# Mutating a helical minibinder against a GrpB protein

The surface this binder covers is mostly helical, with aromatic and aliphatic side chains bordered by charged ones and a neighbouring loop that carries a tryptophan. It belongs to a GrpB protein from Paenibacillaceae, and the sequence used may be one domain of it. The binder has 71 residues in three helices.

Target sequence: MSRTHIHVREHGSWSEQFNLLFRDYLRTHEIERNDYAQVKIDLAKKYRDQRIAYVEGKTEMVWHIMQKANVWSQISGWKPGISDC

Starting binder: SMEEDLRYIDEFFIKQGRKTGNAEFAYQVQQLMFSMYIDEMREQGASEKEIKEAEELANFLLKRFKEKMAQ

The two are predicted to dock like this:
Amino acid sequence: MSRTHIHVREHGSWSEQFNLLFRDYLRTHEIERNDYAQVKIDLAKKYRDQRIAYVEGKTEMVWHIMQKANVWSQISGWKPGISDC
Amino acid sequence: SMEEDLRYIDEFFIKQGRKTGNAEFAYQVQQLMFSMYIDEMREQGASEKEIKEAEELANFLLKRFKEKMAQ
């Protein structure tokens, strides 16, 4: 099998800053990182055959995390870094 | 279906943007959710055609989000 680096994510024009903010926030906030991981595990177990419930639960959790991350970024002065390939 | 999932995400963030009065923030989190959804599609082996269709719908919904929130 060959790994294809299909480079172009057609959504590349979407803000990458929030992807980086999400990752950086969770890297520095262990409680929230663990909560997010546990929510994903719990949803996957309960909703293995109910995909829409998984999407609904994940959407709500990410919304909560990003509200906290946004406040943190303003307080800490976080800036997006240059994405490395 | 992928269409149902992306439309759910769109409706969720329209509601949050209106509820909080912060449409730009809701729009940014919506972009994050679409990115995550499509990344998971790739991880699950979705074809290039399926990915393209999801990206096109996501872009359409993002464009309409701004129009809906401008009203």

All structures here are predicted, and every verdict on binding is computed from their interfaces rather than measured. Each variant is made from the best design so far, called the baseline, and compared with it.

## Gln28 to Arg

In the binder's second helix, Gln28 hydrogen bonds to target Ser15 and rests against target Phe18. Arginine is predicted to be tolerated, with no gain, so the baseline stays.

Arg28 lies against target Trp14 and Phe18 without the hydrogen bond, while binder Gln31 loses its hold on the loop. The new packing may roughly offset these losses.

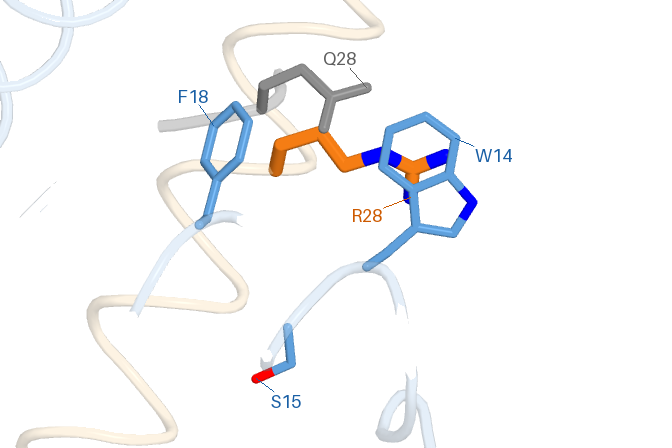
Gln28 to Arg beside target Trp14, Ser15 and Phe18, with the old side chain in gray, the new one in orange and target residues in blue. Each close-up shows one of several predicted models, with close polar atoms joined by dashes; the text counts only contacts that most of the models share.

## Gln31 to Ile and Phe34 to Ile

Both of these second-helix residues touch target Trp14, and Gln31 also hydrogen bonds to the backbone of target Ser15. With isoleucine at both, the modelled interaction is about as strong as before, and the pair is set aside.

Ile31 touches target Ser15, while Ile34 finds no lasting partner. Other binder residues around the tryptophan may make the lost contacts dispensable.

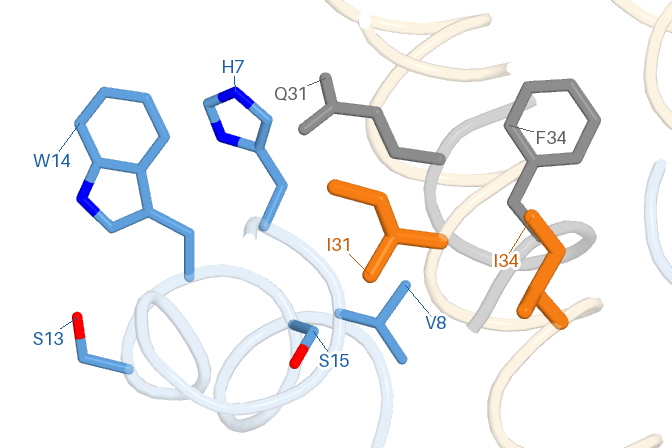
Gln31 to Ile and Phe34 to Ile, with target Ser13, Trp14 and Ser15.

## Gln31 to Ile alone

This variant replaces Gln31, with its Trp14 packing and Ser15 backbone bond, while leaving binder Phe34 intact. Predicted binding holds level, and the baseline is unchanged.

Ile31 sits against both of those target residues. Its side chain cannot hydrogen bond, which suggests that the original bond adds little beyond what nonpolar contact can supply.

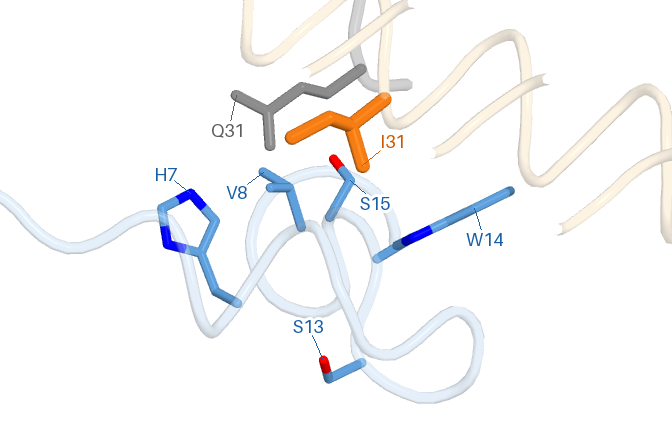
Gln31 to Ile near target Ser13, Trp14 and Ser15.

## Phe34 to Asn

Binder Phe34, whose only partner is target Trp14, becomes a small polar asparagine. The mutation is predicted to be tolerated but is not carried forward.

Like isoleucine before it, Asn34 makes no consistent contact with the target. Since two such different replacements are accepted, the ring probably contributes little.

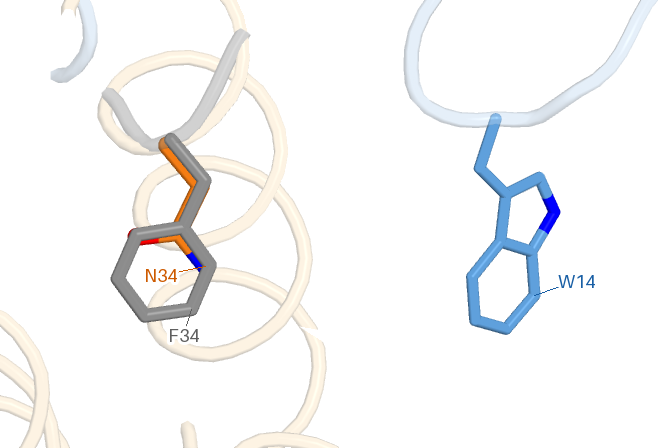
Phe34 to Asn, shown with target Trp14.

## Ala58 to Phe

From the binder's third helix, Ala58 meets target Trp14 with only a methyl group for a side chain. Enlarging it to phenylalanine leaves the modelled interface no better or worse, so alanine stays.

Phe58 touches the same tryptophan and picks up no other partner. There appears to be room for a ring, but little reward for it.

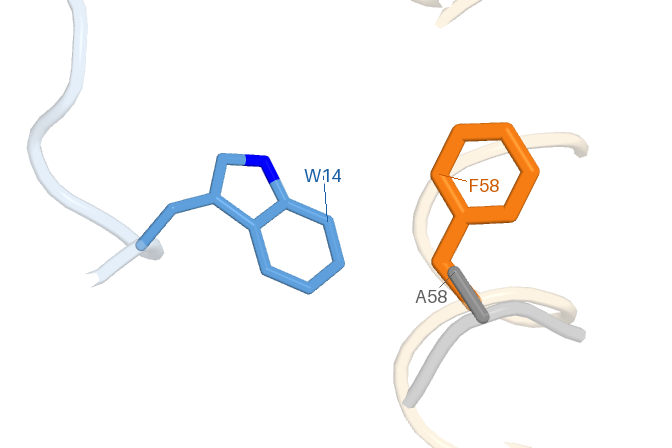
Ala58 to Phe beside target Trp14.

## Leu32 to Pro

Leu32, in the binder's second helix, nestles against target Asn19, Phe22, Val62 and Met66. Proline is predicted to be tolerated here, though it does not displace the baseline.

Pro32 contacts target Phe18 and Asn19, and binder Phe34, Ile38 and Ala58 all lose touch with target Trp14. The contacts do not explain the neutral result. Proline lacks a backbone amide hydrogen and usually disrupts helices, so this prediction deserves caution.

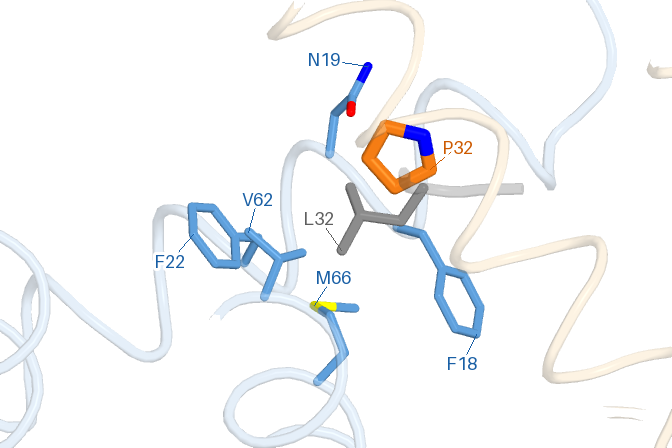
Leu32 to Pro among target Phe18, Asn19, Phe22, Val62 and Met66.

## Met33 to Leu

Next along the helix, binder Met33 lies across target Lys58, Thr59 and Val62. Changing it to leucine makes no appreciable difference to predicted binding, and methionine is retained.

Leu33 keeps Thr59 and Val62 but no longer reaches Lys58. A shorter hydrophobic side chain seems sufficient for the useful part of this packing.

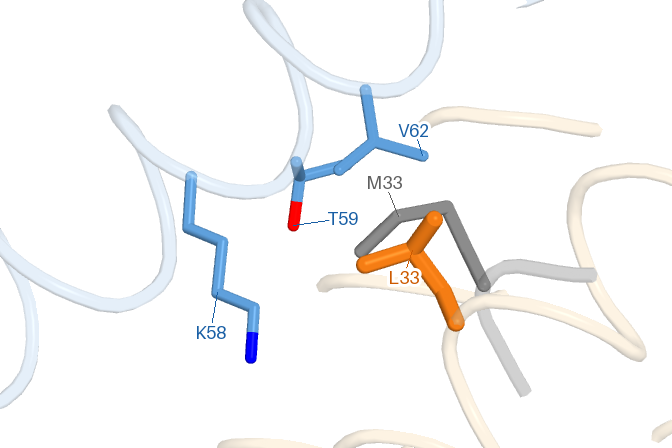
Met33 to Leu, with target Lys58, Thr59 and Val62.

## Phe25 to Met and Leu32 to Tyr

Phe25, early in the binder's second helix, spans target Phe18, Trp63, Met66, Gln67 and Asn70. Binder Leu32 covers the adjoining patch around target Phe22 and Met66. Putting methionine at 25 and tyrosine at 32 is predicted to impair binding, and both are dropped.

The binder cannot be placed reliably on the target, so there are no new contacts to interpret. Methionine may cover the broad patch less well than a ring, or tyrosine may be too bulky and polar for the leucine site. This variant cannot separate the two.

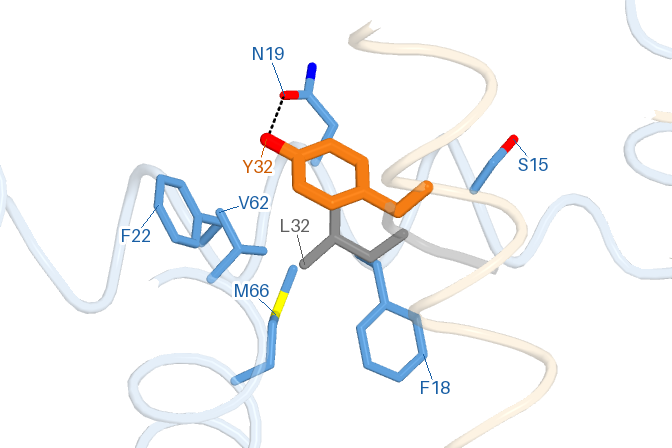
Leu32 to Tyr, with target Phe18, Asn19, Phe22, Val62 and Met66.

## Ile14 to Val and Lys15 to Arg

Neither Ile14 nor Lys15, in the binder's first helix, has a persistent target contact. With valine and arginine in their places, the modelled interaction gets stronger, and this variant becomes the baseline.

The new residues do not engage the target either, and binder Met33 loses its contact with target Lys58, so the contacts offer no explanation. An indirect effect on how the helix sits is possible, but neither mutation can be credited individually.

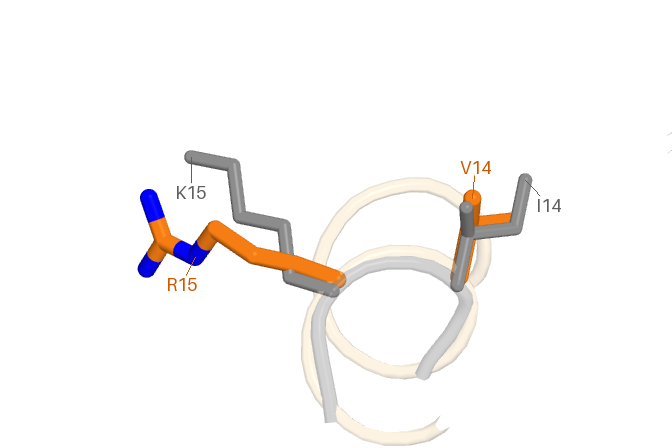
Ile14 to Val and Lys15 to Arg, with no target residue near enough to draw.

## Tyr8 to Lys and Gln31 to Lys

In the new baseline, first-helix Tyr8 leans on target Glu56 and Thr59, and binder Gln31 touches target Trp14. Lysine at both positions is predicted to be neutral, and neither is adopted.

Lys8 touches target Ile52 instead, forming no salt bridge with Glu56. Lys31 lies along target Trp14 and Ser15 and hydrogen bonds to the Ser13 backbone. Both sites may be permissive, or a gain at one may mask a loss at the other.

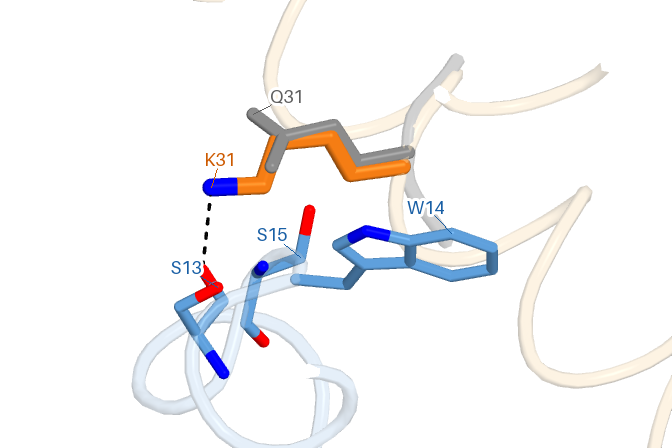
Gln31 to Lys beside target Ser13, Trp14 and Ser15.

## Gln28 to Gly

Binder Gln28 now contacts only target Phe18, and glycine removes its side chain altogether. The modelled interface fares about the same, leaving the baseline in place.

Gly28 only grazes Phe18. Together with the arginine variant, this suggests that the interface depends little on the side chain at 28.

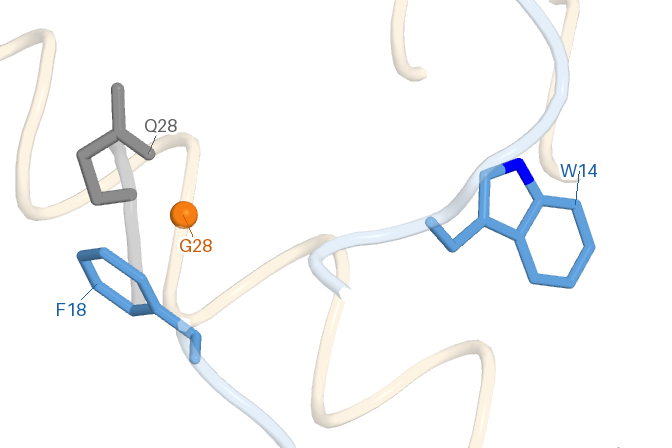
Gln28 to Gly near target Trp14 and Phe18.

## Gln31 to Met and Met36 to Leu

Binder Gln31 touches target Trp14, while Met36, further along the second helix, rests on target Phe22 and Val62. When they become methionine and leucine respectively, the modelled interface deteriorates. The pair is discarded.

Met31 contacts target Trp14 and Ser15, and Leu36 keeps Phe22 and Val62, so no missing contact accounts for the decline. Position 31 has accepted other residues, which casts some suspicion on branched leucine fitting less well than flexible methionine at 36. Neither mutation is tested alone, however.

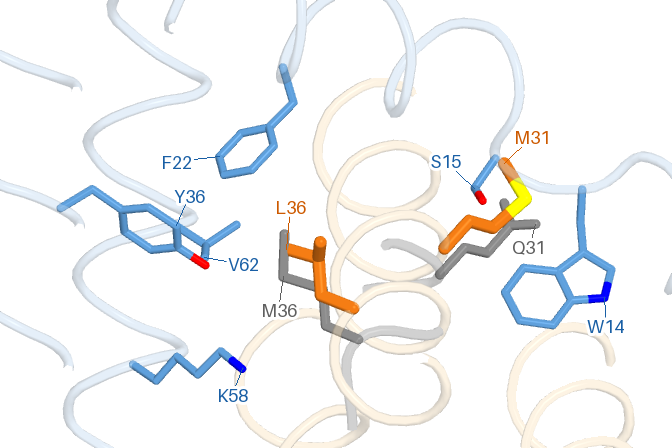
Met36 to Leu and Gln31 to Met, with target Trp14, Ser15, Phe22 and Val62.

## Phe12 to Tyr and Gln16 to Arg

On the binder's first helix, Phe12 covers target Thr59, Glu60 and Trp63, and Gln16 both touches and hydrogen bonds to Trp63. Tyrosine and arginine here are predicted to be tolerated without benefit, so the baseline stands.

Tyr12 preserves the ring's contacts and adds a hydrogen bond to Glu60. Arg16 forms a salt bridge with that glutamate and stays against Trp63, though without the hydrogen bond. Polar groups must shed water to pair up, which may cancel what the new bonds offer.

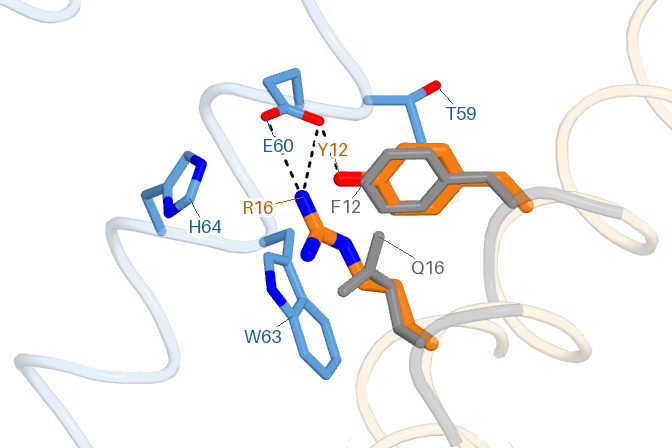
Phe12 to Tyr and Gln16 to Arg, with target Thr59, Glu60 and Trp63.

## Asp5 to His and Asn59 to Asp

Near the start of the binder's first helix, Asp5 forms a salt bridge with target Arg51 and touches target Val55. Third-helix Asn59 has no stable target partner in this baseline. Histidine at 5 with aspartate at 59 is predicted to boost binding, and both join the baseline.

His5 settles against target Ile52 and Val55, while Asp59 only brushes target His11 and Trp14. A ring may suit that aliphatic patch well enough to outweigh the lost salt bridge, although the gain could come from either mutation or both.

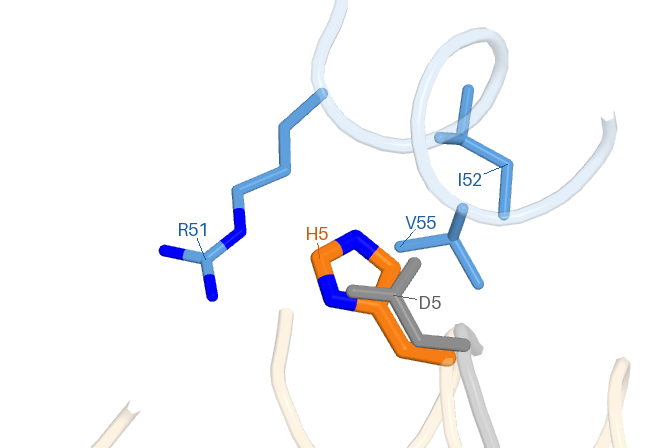
Asp5 to His beside target Arg51, Ile52 and Val55.

## Phe13 to Leu

Phe13, also in the binder's first helix, contacts target Thr59 and Trp63. Replacing it with leucine is predicted to be advantageous, and the mutation is carried forward.

Leu13 keeps only Trp63, and binder Met33 now reaches that tryptophan too. As a single mutation, it can take the credit. The smaller side chain plausibly lets the two binder helices fit more closely around the indole ring.

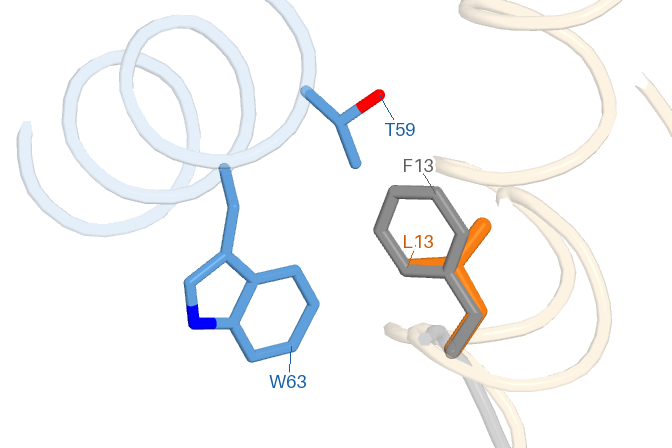
Phe13 to Leu, with target Thr59 and Trp63.

## Phe25 to Ser and Leu32 to Tyr

Binder Phe25 still spans target Phe18, Trp63, Met66, Gln67 and Asn70, and binder Leu32 now meets target Phe18, Asn19, Phe22 and Met66. With serine at 25 and tyrosine at 32, the modelled interaction gets much weaker, and the variant is rejected.

Ser25 touches Trp63 and hydrogen bonds to Gln67, while Tyr32 contacts target Phe18, Asn19, Phe22 and Val62. Neither reaches Met66, and binder Leu13 comes away from Trp63. Poorer coverage of the hydrophobic centre is a likely cause. Both variants that replace Phe25 also contain Tyr32, so the blame cannot be assigned to one position.

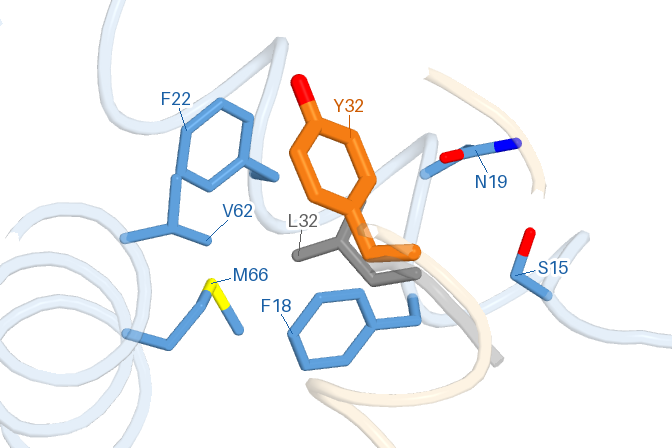
Leu32 to Tyr among target Phe18, Asn19, Phe22, Val62 and Met66.

## Phe12 to Ile and Glu48 to Gln

Binder Phe12 lies over target Thr59, Glu60 and Trp63, whereas third-helix Glu48 makes no regular contact with the target. Isoleucine and glutamine at these positions are predicted to diminish binding sharply, so neither is kept.

Ile12 touches target Val55, Glu56 and Thr59 but misses Glu60 and Trp63, and Gln48 remains unengaged. Losing the ring against Trp63 is the likelier cause, consistent with the tolerance of tyrosine at 12, though an effect of Gln48 is not excluded.

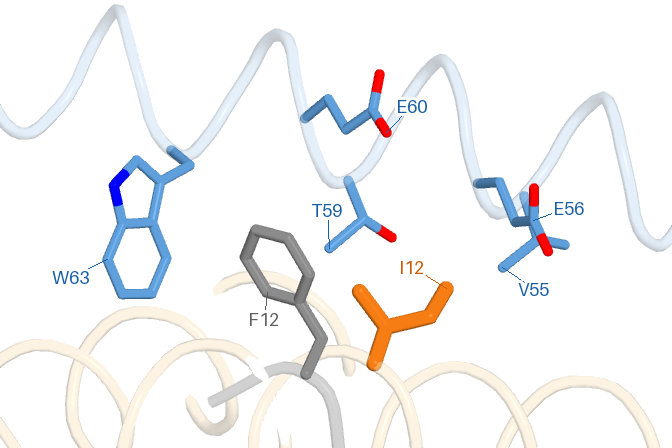
Phe12 to Ile, with target Val55, Glu56, Thr59, Glu60 and Trp63.

## The resulting design

The best design is the Phe13 to Leu variant, which also carries Asp5 to His, Ile14 to Val, Lys15 to Arg and Asn59 to Asp. Its predicted binding is far better than that of the starting binder, and its interface is modelled with confidence.

Final binder: SMEEHLRYIDEFLVRQGRKTGNAEFAYQVQQLMFSMYIDEMREQGASEKEIKEAEELADFLLKRFKEKMAQ

In the final model, binder His5 touches target Arg51 as well as Ile52 and Val55. Binder Asp59 hydrogen bonds to target Trp14, although that contact is marginal when the mutation first appears.

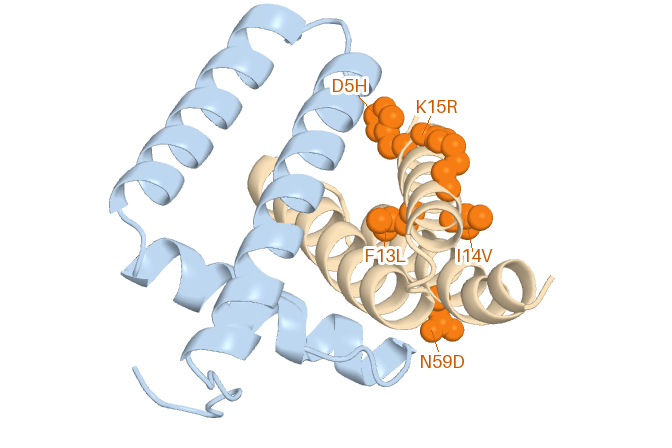
The whole final complex, with the target in pale blue, the binder in pale orange and side chains that differ from the start as orange spheres.

## What this target wants from a binder

The predictions favor well-fitted hydrophobic coverage of target Trp63 and the adjoining Phe18, Phe22, Val62 and Met66. On the binder's first helix, that means an aromatic ring at 12 and leucine rather than phenylalanine at 13. On the second, the favored set is Phe25, Val29 (never varied), Leu32 and Met36, with methionine or leucine at 33. His5 with Asp59 is favored as a pair, as is Val14 with Arg15 outside the contact surface.

Binder positions 28, 31, 34 and 58, near the target's Trp14 loop, accept quite different side chains without a predicted gain. Extra polar bonds to target Glu60 likewise bring no modelled advantage.

The changes to avoid, each seen only alongside a second mutation, are isoleucine in place of the ring at 12, loss of Phe25 combined with tyrosine at 32, and Leu36 combined with Met31. Overall, the predictions favor keeping the aromatic residues at 12 and 25 and adjusting the fit of the side chains around them.